The target was translation initiation factor 2 from Bacillales.

Target sequence: MTSKEKKTGQSAESTDIQIDRLAYLGTVITVLGYALSAIAEGLELKALEQQKEENFSSSELTKLHEQMDELTKEVRQLRRMLR

Starting minibinder, 94 residues: SSISIIIIIIITLILPIIMLLGLSRFLNELIGDDDDDDDDDDEEDEEAAKSLAEEAAKLDDDEEAAKKLLKKASKLLEKIIKKTRRKIRKIINQ

Co-folded model of the target and the binder:
Amino acid sequence: MTSKEKKTGQSAESTDIQIDRLAYLGTVITVLGYALSAIAEGLELKALEQQKEENFSSSELTKLHEQMDELTKEVRQLRRMLR
Amino acid sequence: SSISIIIIIIITLILPIIMLLGLSRFLNELIGDDDDDDDDDDEEDEEAAKSLAEEAAKLDDDEEAAKKLLKKASKLLEKIIKKTRRKIRKIINQ
């Protein structure tokens, strides 16, 4: 016998749901920014070990991480305002 | 091999692209203006993200194609980041 149960909490306020979603998205954006930084460092380390020159450089990933970090700050500011 | 690393990076970029597209479309609801230009641009970016994912899934042993796709993904992510920041600043400054 299989049963399907919905265990989701029900929020009555759509504004509260939107704020909660913004908070979770902000956290996800932060984690993805750190992942980009980690990949950029790993790529740089691998290039040094292989002594390769590549057209694509880790600097582009580092710049994306910086932009993601700024975005995270702005999401936090927005969340404060909507509170 | 180096192509495997490039493919992994492309897939890793696709995730933030998708997440930020969702955030950007969500922010349209907070702005409250139905600007046809924003809706068209968001749809265009969604199609570009789908194209990136499809191209990544079809990559063969062509390292140059993989590098070009990585650059394309990086540029799309940068565009979506800037658009999302613009929308946030619009909401904050209202």

All structures were predicted, and every binding outcome was computed from them rather than measured.

With Ser74Thr, the binder's predicted hold on the target was essentially unchanged. In binder helix 3, Ser74 had only grazed target Glu60 and Leu64, whereas threonine, with its extra methyl group, rested against Leu64. That closer contact brought no evident benefit, and the starting design remained the running best.

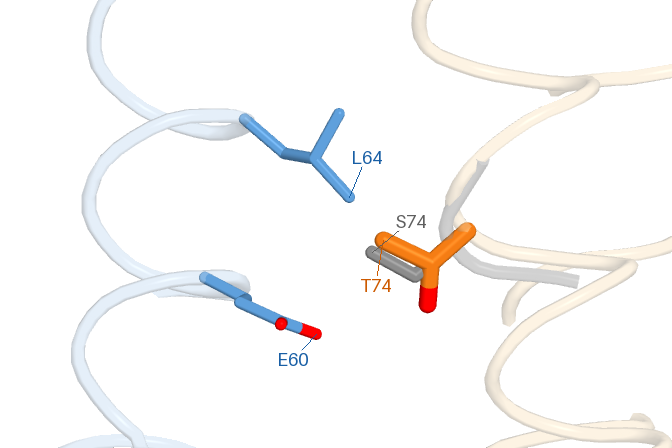
Ser74Thr beside target Glu60 and Leu64, with the old side chain in gray, the new one in orange and target residues in blue. Only one of the repeated predictions is pictured each time, with dashes for its possible hydrogen bonds; some don't hold up in repeat predictions, and the text doesn't count them.

A quick pass on Ile88Glu suggested that it hurt predicted binding badly. Binder Ile88, in helix 3, had lain against target Glu74, Val75 and Leu78. The candidate could not be placed reliably on the target, so its contacts were uncertain. A carboxylate would plausibly be unwelcome between hydrophobic side chains and another acid. Ile88 was retained.

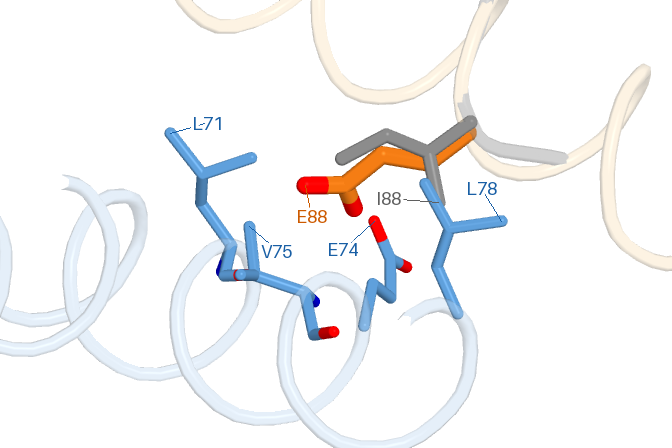
Ile88Glu laid onto the earlier design's pose, with target Leu71, Glu74, Val75 and Leu78.

Against the target, the Ile81Arg variant was predicted to perform far worse than the running best. Binder Ile81, also in helix 3, had fitted against target Gln67 and Met68. Again no dependable arrangement of the complex emerged, leaving only the inference that a long, charged side chain suited this site much less than a compact nonpolar one. The substitution was dropped.

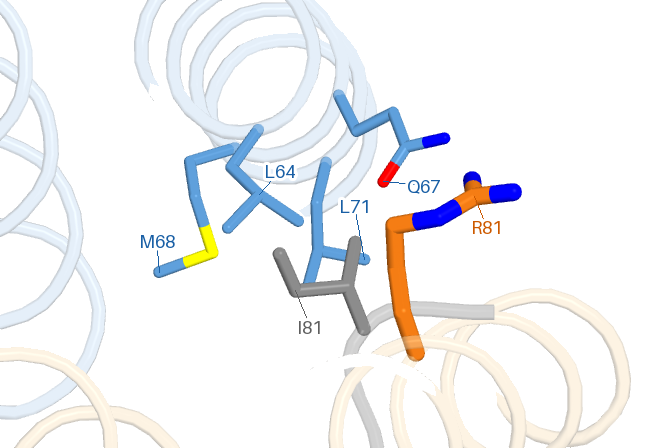
Ile81Arg near target Leu64, Gln67, Met68 and Leu71.

The computed verdict on Ile9Val with Pro16Trp was reduced binding. In binder helix 1, Ile9 had reached target Ile39, Leu43 and Leu61, but the shorter valine kept only Ile39. Trp16 preserved proline's contact with target Leu32 and added Leu36, while binder Leu13 lost target Leu36 and binder Leu15 lost target Leu32. The bulky ring may have displaced its neighbours, though its effect could not be separated from that of the valine. Neither was kept.

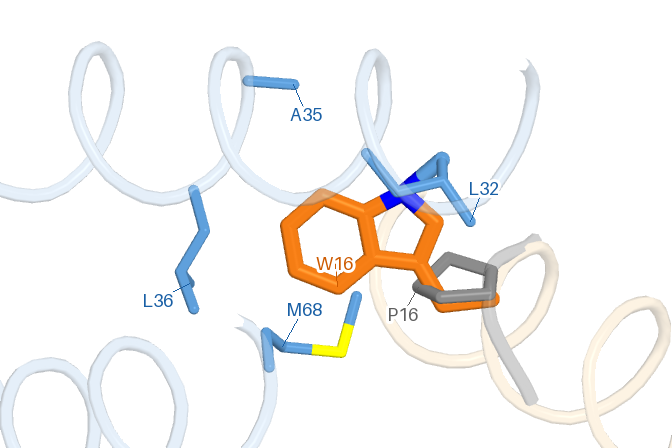
Pro16Trp with target Leu32, Ala35, Leu36 and Met68.

The modelled consequence of Met19Ala for complex formation was a large gain. Binder Met19, in helix 1, had pressed against target Val28, while alanine only skimmed target Val28, Ile29 and Leu32. Further along the helix, binder Phe26 gained contact with target Arg21 and Leu25, and binder Glu29 formed a salt bridge with target Arg21. Removing bulk may have let this stretch of helix settle closer to the target. The candidate became the running best.

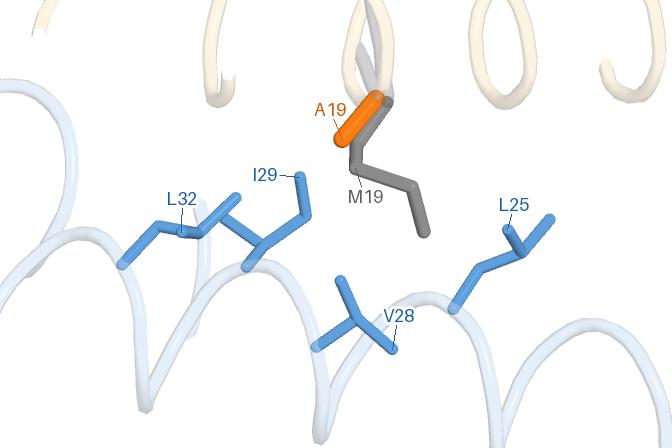
Met19Ala facing target Leu25, Val28, Ile29 and Leu32.

With Thr12Arg and Leu77Phe together, the binder's predicted hold loosened sharply. In helix 1, Arg12 touched target Ile39 as threonine had. In helix 3, Phe77 reached beyond leucine's partner, target Leu64, to target Leu36 and Met68, and binder Glu78 also came against Leu64. The broader contact may have come with crowding by the ring or a charge on a nonpolar surface, but neither substitution was tested alone. Both were discarded.

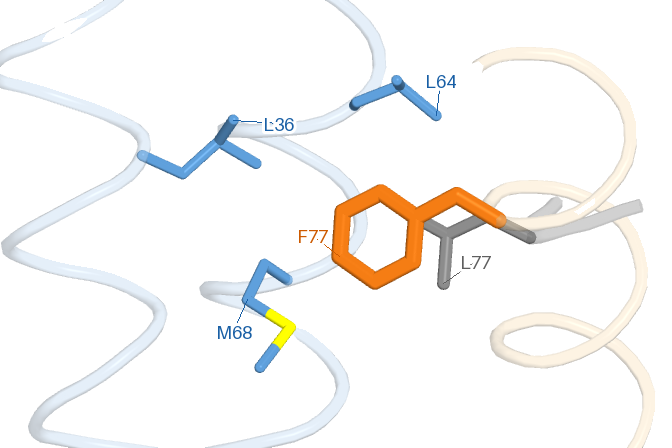
Leu77Phe among target Leu36, Leu64 and Met68.

On a quick pass, Arg89Asn seemed very damaging to predicted binding. Binder Arg89, near the end of helix 3, had been only marginally in contact with target Glu74 in the running best. Asn89 instead brushed target His65, well along the target helix, which suggested a shifted pose. Binder Leu13 also lost target Leu61, and binder Phe26 lost target Leu25. The positive charge may have helped align the helices, although its faint contact did not explain so large a loss. Arg89 stayed.

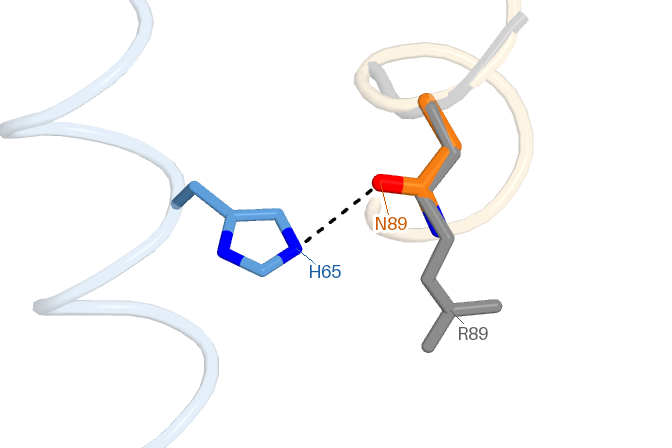
Arg89Asn near target His65, with the old binder laid onto the new pose.

In the predictions, the Glu78Ile variant performed worse against the target than the running best. Binder Glu78, in helix 3, had made a salt bridge with target Lys63 and had both touched and hydrogen-bonded to target Gln67. Isoleucine exchanged these for nonpolar contact with target Leu64, while binder Leu13 and Phe26 lost target Leu61 and Leu25, respectively. Matched polar partners appeared to be worth more here than extra hydrophobic surface, and Glu78 was kept.

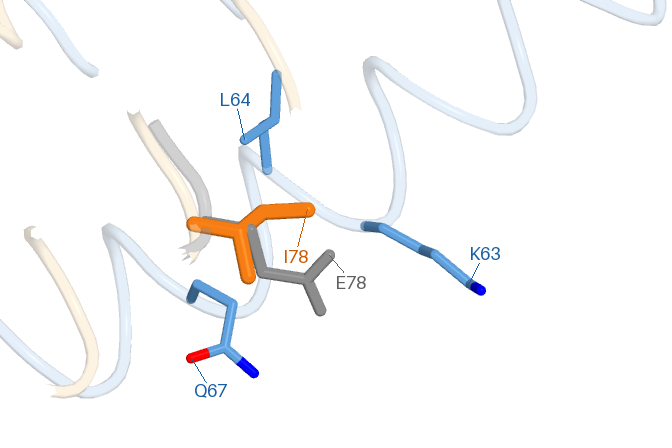
Glu78Ile beside target Lys63, Leu64 and Gln67.

The verdict on Pro16Val was essentially unchanged predicted binding. Binder Pro16 had met target Leu32 and Met68, and valine kept both while adding target Leu36. Elsewhere in helix 1, binder Leu20 gained target Met68, but binder Leu13 lost target Leu61. Neither the added contact nor the restored backbone NH, which proline lacks, produced a net advantage. The running best stayed as it was.

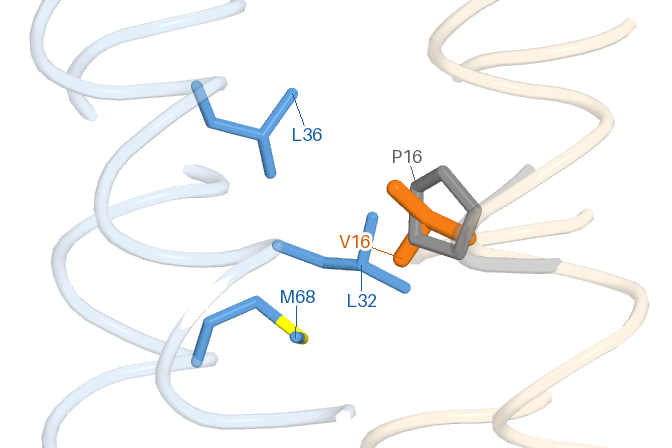
Pro16Val with target Leu32, Leu36 and Met68.

For complex formation, the computed consequence of Pro16Ser with Lys67Glu was a gain. Where binder Pro16 had rested on target Leu32 and Met68, serine made only light contact with those residues and target Leu36. Binder position 67, in helix 3, had no consistent target partner before or after. Binder Thr12 gained target Leu36 and binder Ile88 gained target Leu71, while binder Leu13 lost target Leu61. A small residue replacing proline may have eased the fit, or the charge reversal may have acted indirectly; the credit could not be divided. Both substitutions joined Met19Ala in the running best.

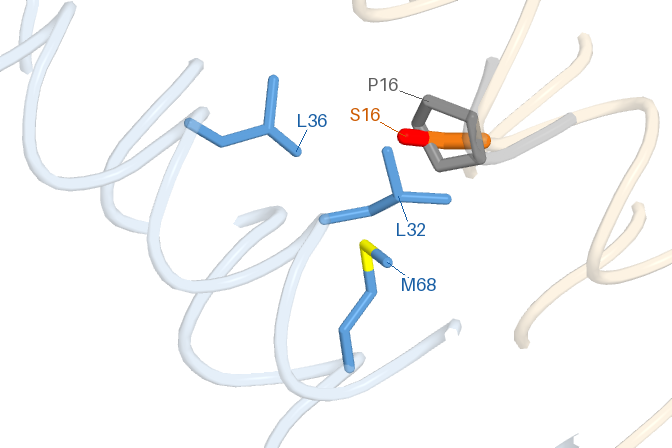
Pro16Ser with target Leu32, Leu36 and Met68.

With Ile81Tyr and Ile92Asn, both in helix 3, the binder's modelled hold became much looser. Tyr81 kept target Gln67, traded target Met68 for Leu71 and hydrogen-bonded to target Glu70. Asn92 kept target Met81 but gave up Gln77, and binder Ile88 lost target Leu71. The new hydrogen bond apparently could not make up for the disturbed packing, though either substitution could have caused most of the damage. Both isoleucines were retained.

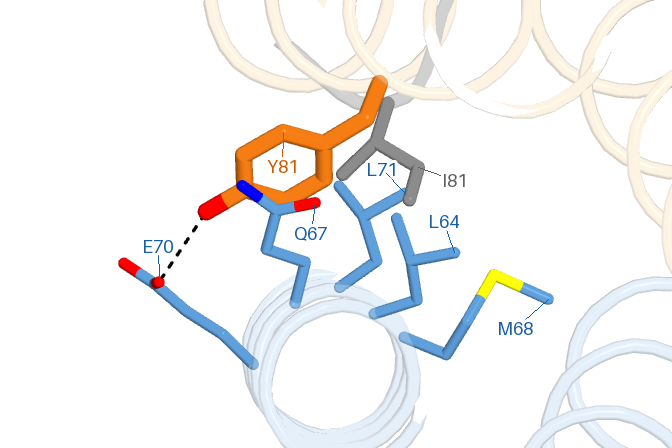
Ile81Tyr near target Leu64, Gln67, Met68, Glu70 and Leu71.

A quick look at Ile80Leu suggested that it was neutral for predicted binding. Neither side chain at this helix 3 position engaged the target consistently, which fitted a tolerance for swapping similar hydrophobic residues. Binder Leu20 and Ile88 both lost contact with target Leu71 without an evident penalty. The substitution was not carried forward.

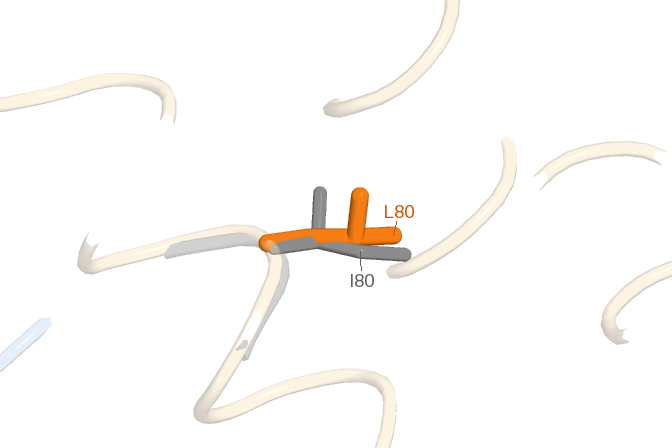
Ile80Leu on the binder, with no target residue close enough to be drawn.

Against the target, the Leu77Lys variant was computed to fare far worse than the running best. Binder Leu77 had sat against target Leu64, and lysine stretched across target Leu36, Leu64 and Met68, while binder Leu20 and Ile88 lost target Leu71. The wider reach probably put a charged amine in a hydrophobic patch with nothing to compensate for the water it shed. Leu77 stayed.

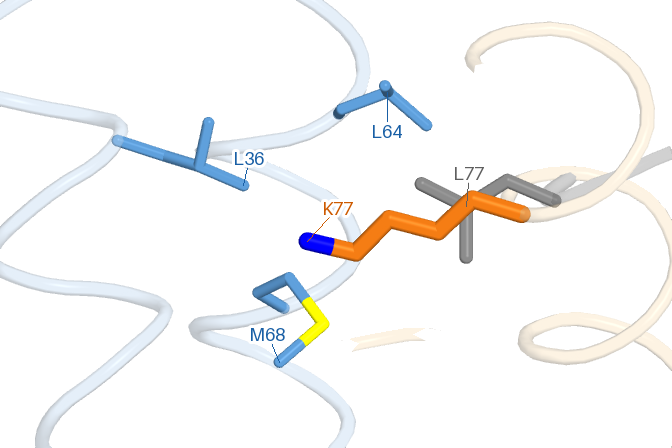
Leu77Lys among target Leu36, Leu64 and Met68.

The predicted verdict on Ala19Leu was reduced binding. Binder Ala19 had only just reached target Val28, Ile29 and Leu32, whereas leucine made full contact with target Leu25, Val28 and Ile29. Binder Arg85 gained target Glu70, and binder Ile88 lost target Leu71. Leucine and methionine had now both trailed alanine despite firmer local contact, suggesting that a large side chain here propped the helices apart. Ala19 was kept.

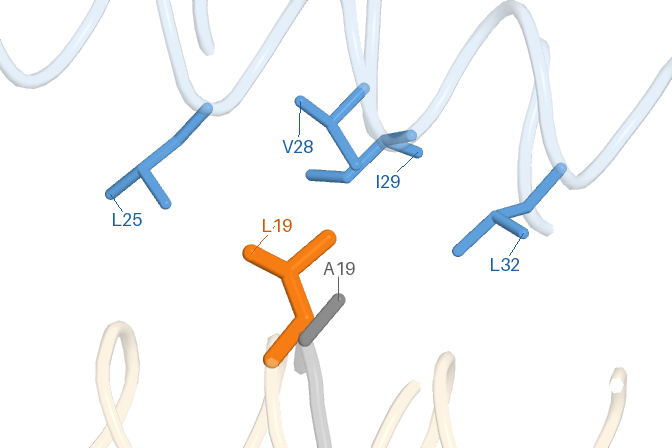
Ala19Leu facing target Leu25, Val28, Ile29 and Leu32.

Ser74Ala made no appreciable difference to modelled complex formation. Binder Ser74 had brushed target Leu64, and alanine was similarly loose against target Glu60 and Leu64. Taken with the threonine result, this suggested that the hydroxyl mattered little and that small residues were interchangeable at this spot in helix 3. The running best kept serine.

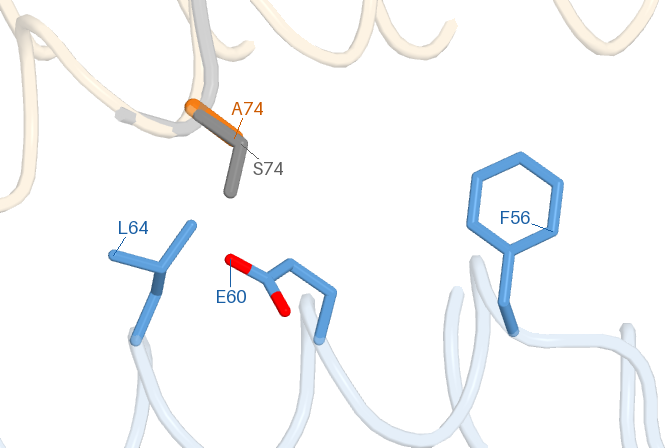
Ser74Ala near target Phe56, Glu60 and Leu64.

With Leu23Gln, the binder's expected hold on the target weakened greatly. Binder Leu23, in helix 1, had nestled against target Leu25 and Ile29, and glutamine kept only Leu25. Other contacts shifted too: binder Thr12 lost target Ile39, binder Leu13 gained target Leu36, and binder Ile88 exchanged target Leu71 for Val75. A polar amide was probably a poor match for this aliphatic surface. The substitution was dropped.

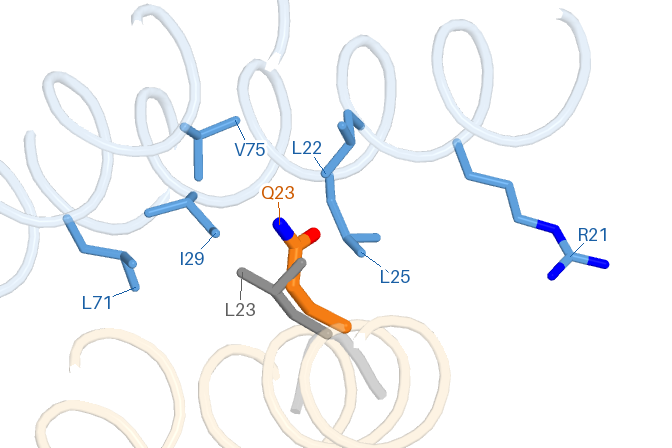
Leu23Gln with target Arg21, Leu22, Leu25, Ile29, Leu71 and Val75.

A quick pass on Arg85Gly indicated that it hurt predicted binding. Binder Arg85, in helix 3, had lain along target Leu71 and Glu74 and formed a salt bridge with the latter. Glycine scarcely reached either. The loss of both packing and charge pairing was a likely cause, perhaps compounded by glycine's tendency to destabilize helices. Arg85 was retained.

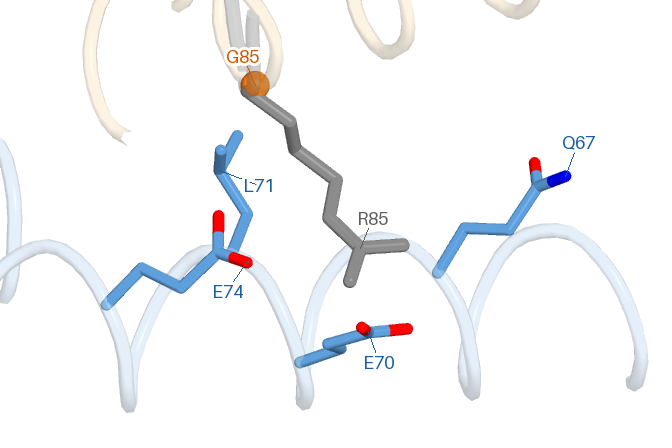
Arg85Gly beside target Gln67, Glu70, Leu71 and Glu74.

The Leu13Ala variant was predicted to perform worse against the target than the running best. Binder Leu13, in helix 1, had made only glancing contact with target Leu36, Leu61 and Leu64, and alanine made none that persisted, although binder Glu78 gained packing against target Gln67. Even a loosely fitting leucine may have helped cover this hydrophobic patch. Leu13 stayed.

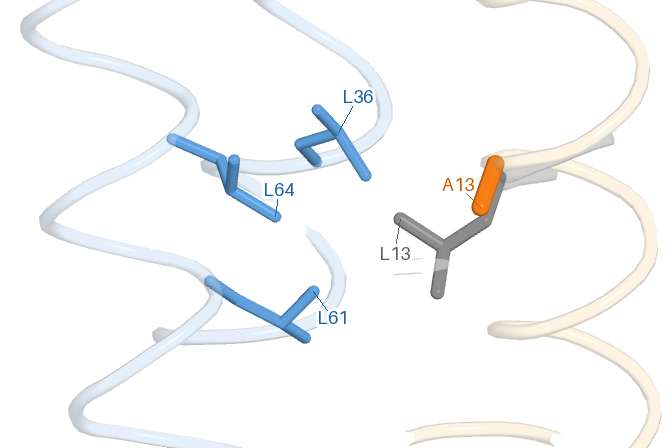
Leu13Ala near target Leu36, Leu61 and Leu64.

The computed verdict on Phe26Ile was improved binding. In binder helix 1, isoleucine met the same target residues as phenylalanine had: Gln18, Arg21 and Leu22. The differences lay elsewhere, as binder Leu13 gained target Leu36, binder Leu15 gained target Leu32, and binder Glu29 hydrogen-bonded to target Gln18. The more compact side chain may have let the whole helix sit more snugly. The candidate became the running best.

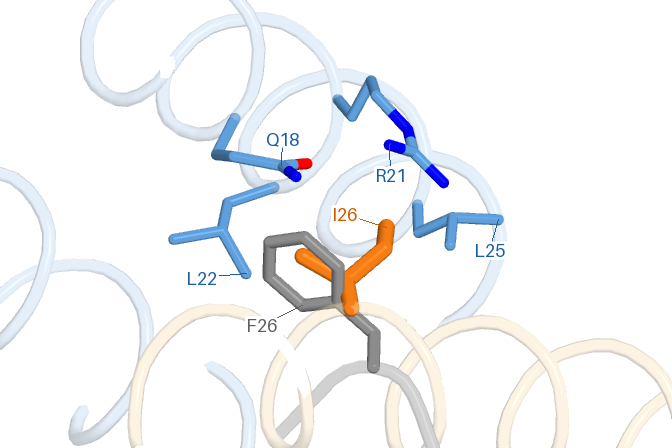
Phe26Ile with target Gln18, Arg21, Leu22 and Leu25.

The best design overall carried Pro16Ser, Met19Ala, Phe26Ile and Lys67Glu. It was predicted to bind far better than the starting design, and its interface was modelled with confidence.

Final sequence: SSISIIIIIIITLILSIIALLGLSRILNELIGDDDDDDDDDDEEDEEAAKSLAEEAAKLDDDEEAAEKLLKKASKLLEKIIKKTRRKIRKIINQ

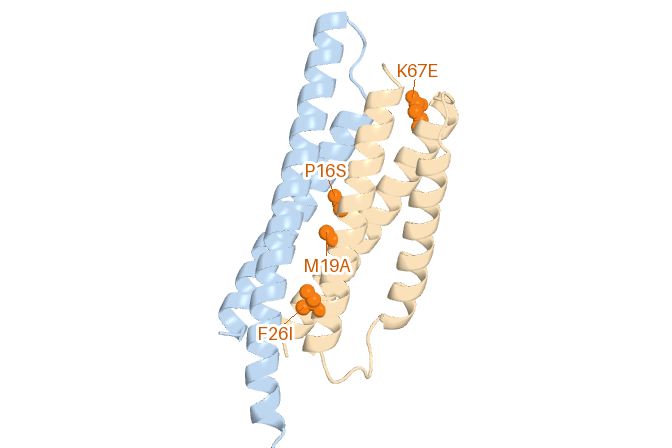
The whole final complex, with the target in pale blue, the binder in pale orange and the side chains that differ from the start as orange spheres.

Overall, the predictions favored a binder that met this target's helices with mostly aliphatic side chains of carefully matched size. In helix 1, binder Ile9, Thr12, Leu13, Leu15, Leu20 and Leu23 covered the strip formed by target Ile39, Leu36, Leu32 and Ile29, with leucine preferred over alanine at 13 and over glutamine at 23. Less bulk was favored at binder position 19, where alanine did best, and at 26, where isoleucine beat phenylalanine. Binder Ser16 was favored only as tested, together with Glu67.

In helix 3, the favored binder placed Leu77, Ile81, Ile88 and Ile92 along target Leu64, Met68, Leu71, Leu78 and Met81. Complementary charges flanked that row: binder Glu78 for target Lys63 and Gln67, and binder Arg85 and Arg89 near target Glu74. Binder positions 74 and 80 tolerated conservative changes. The predictions disfavored charges at binder positions 77, 81 and 88, as well as removal of the flanking charges. Large aromatics at 16, 77 and 81 appeared only in poorer candidates, although always alongside a second substitution. A side chain that touched more of the target was often no better for predicted binding, and the fit of the whole helix seemed to matter more.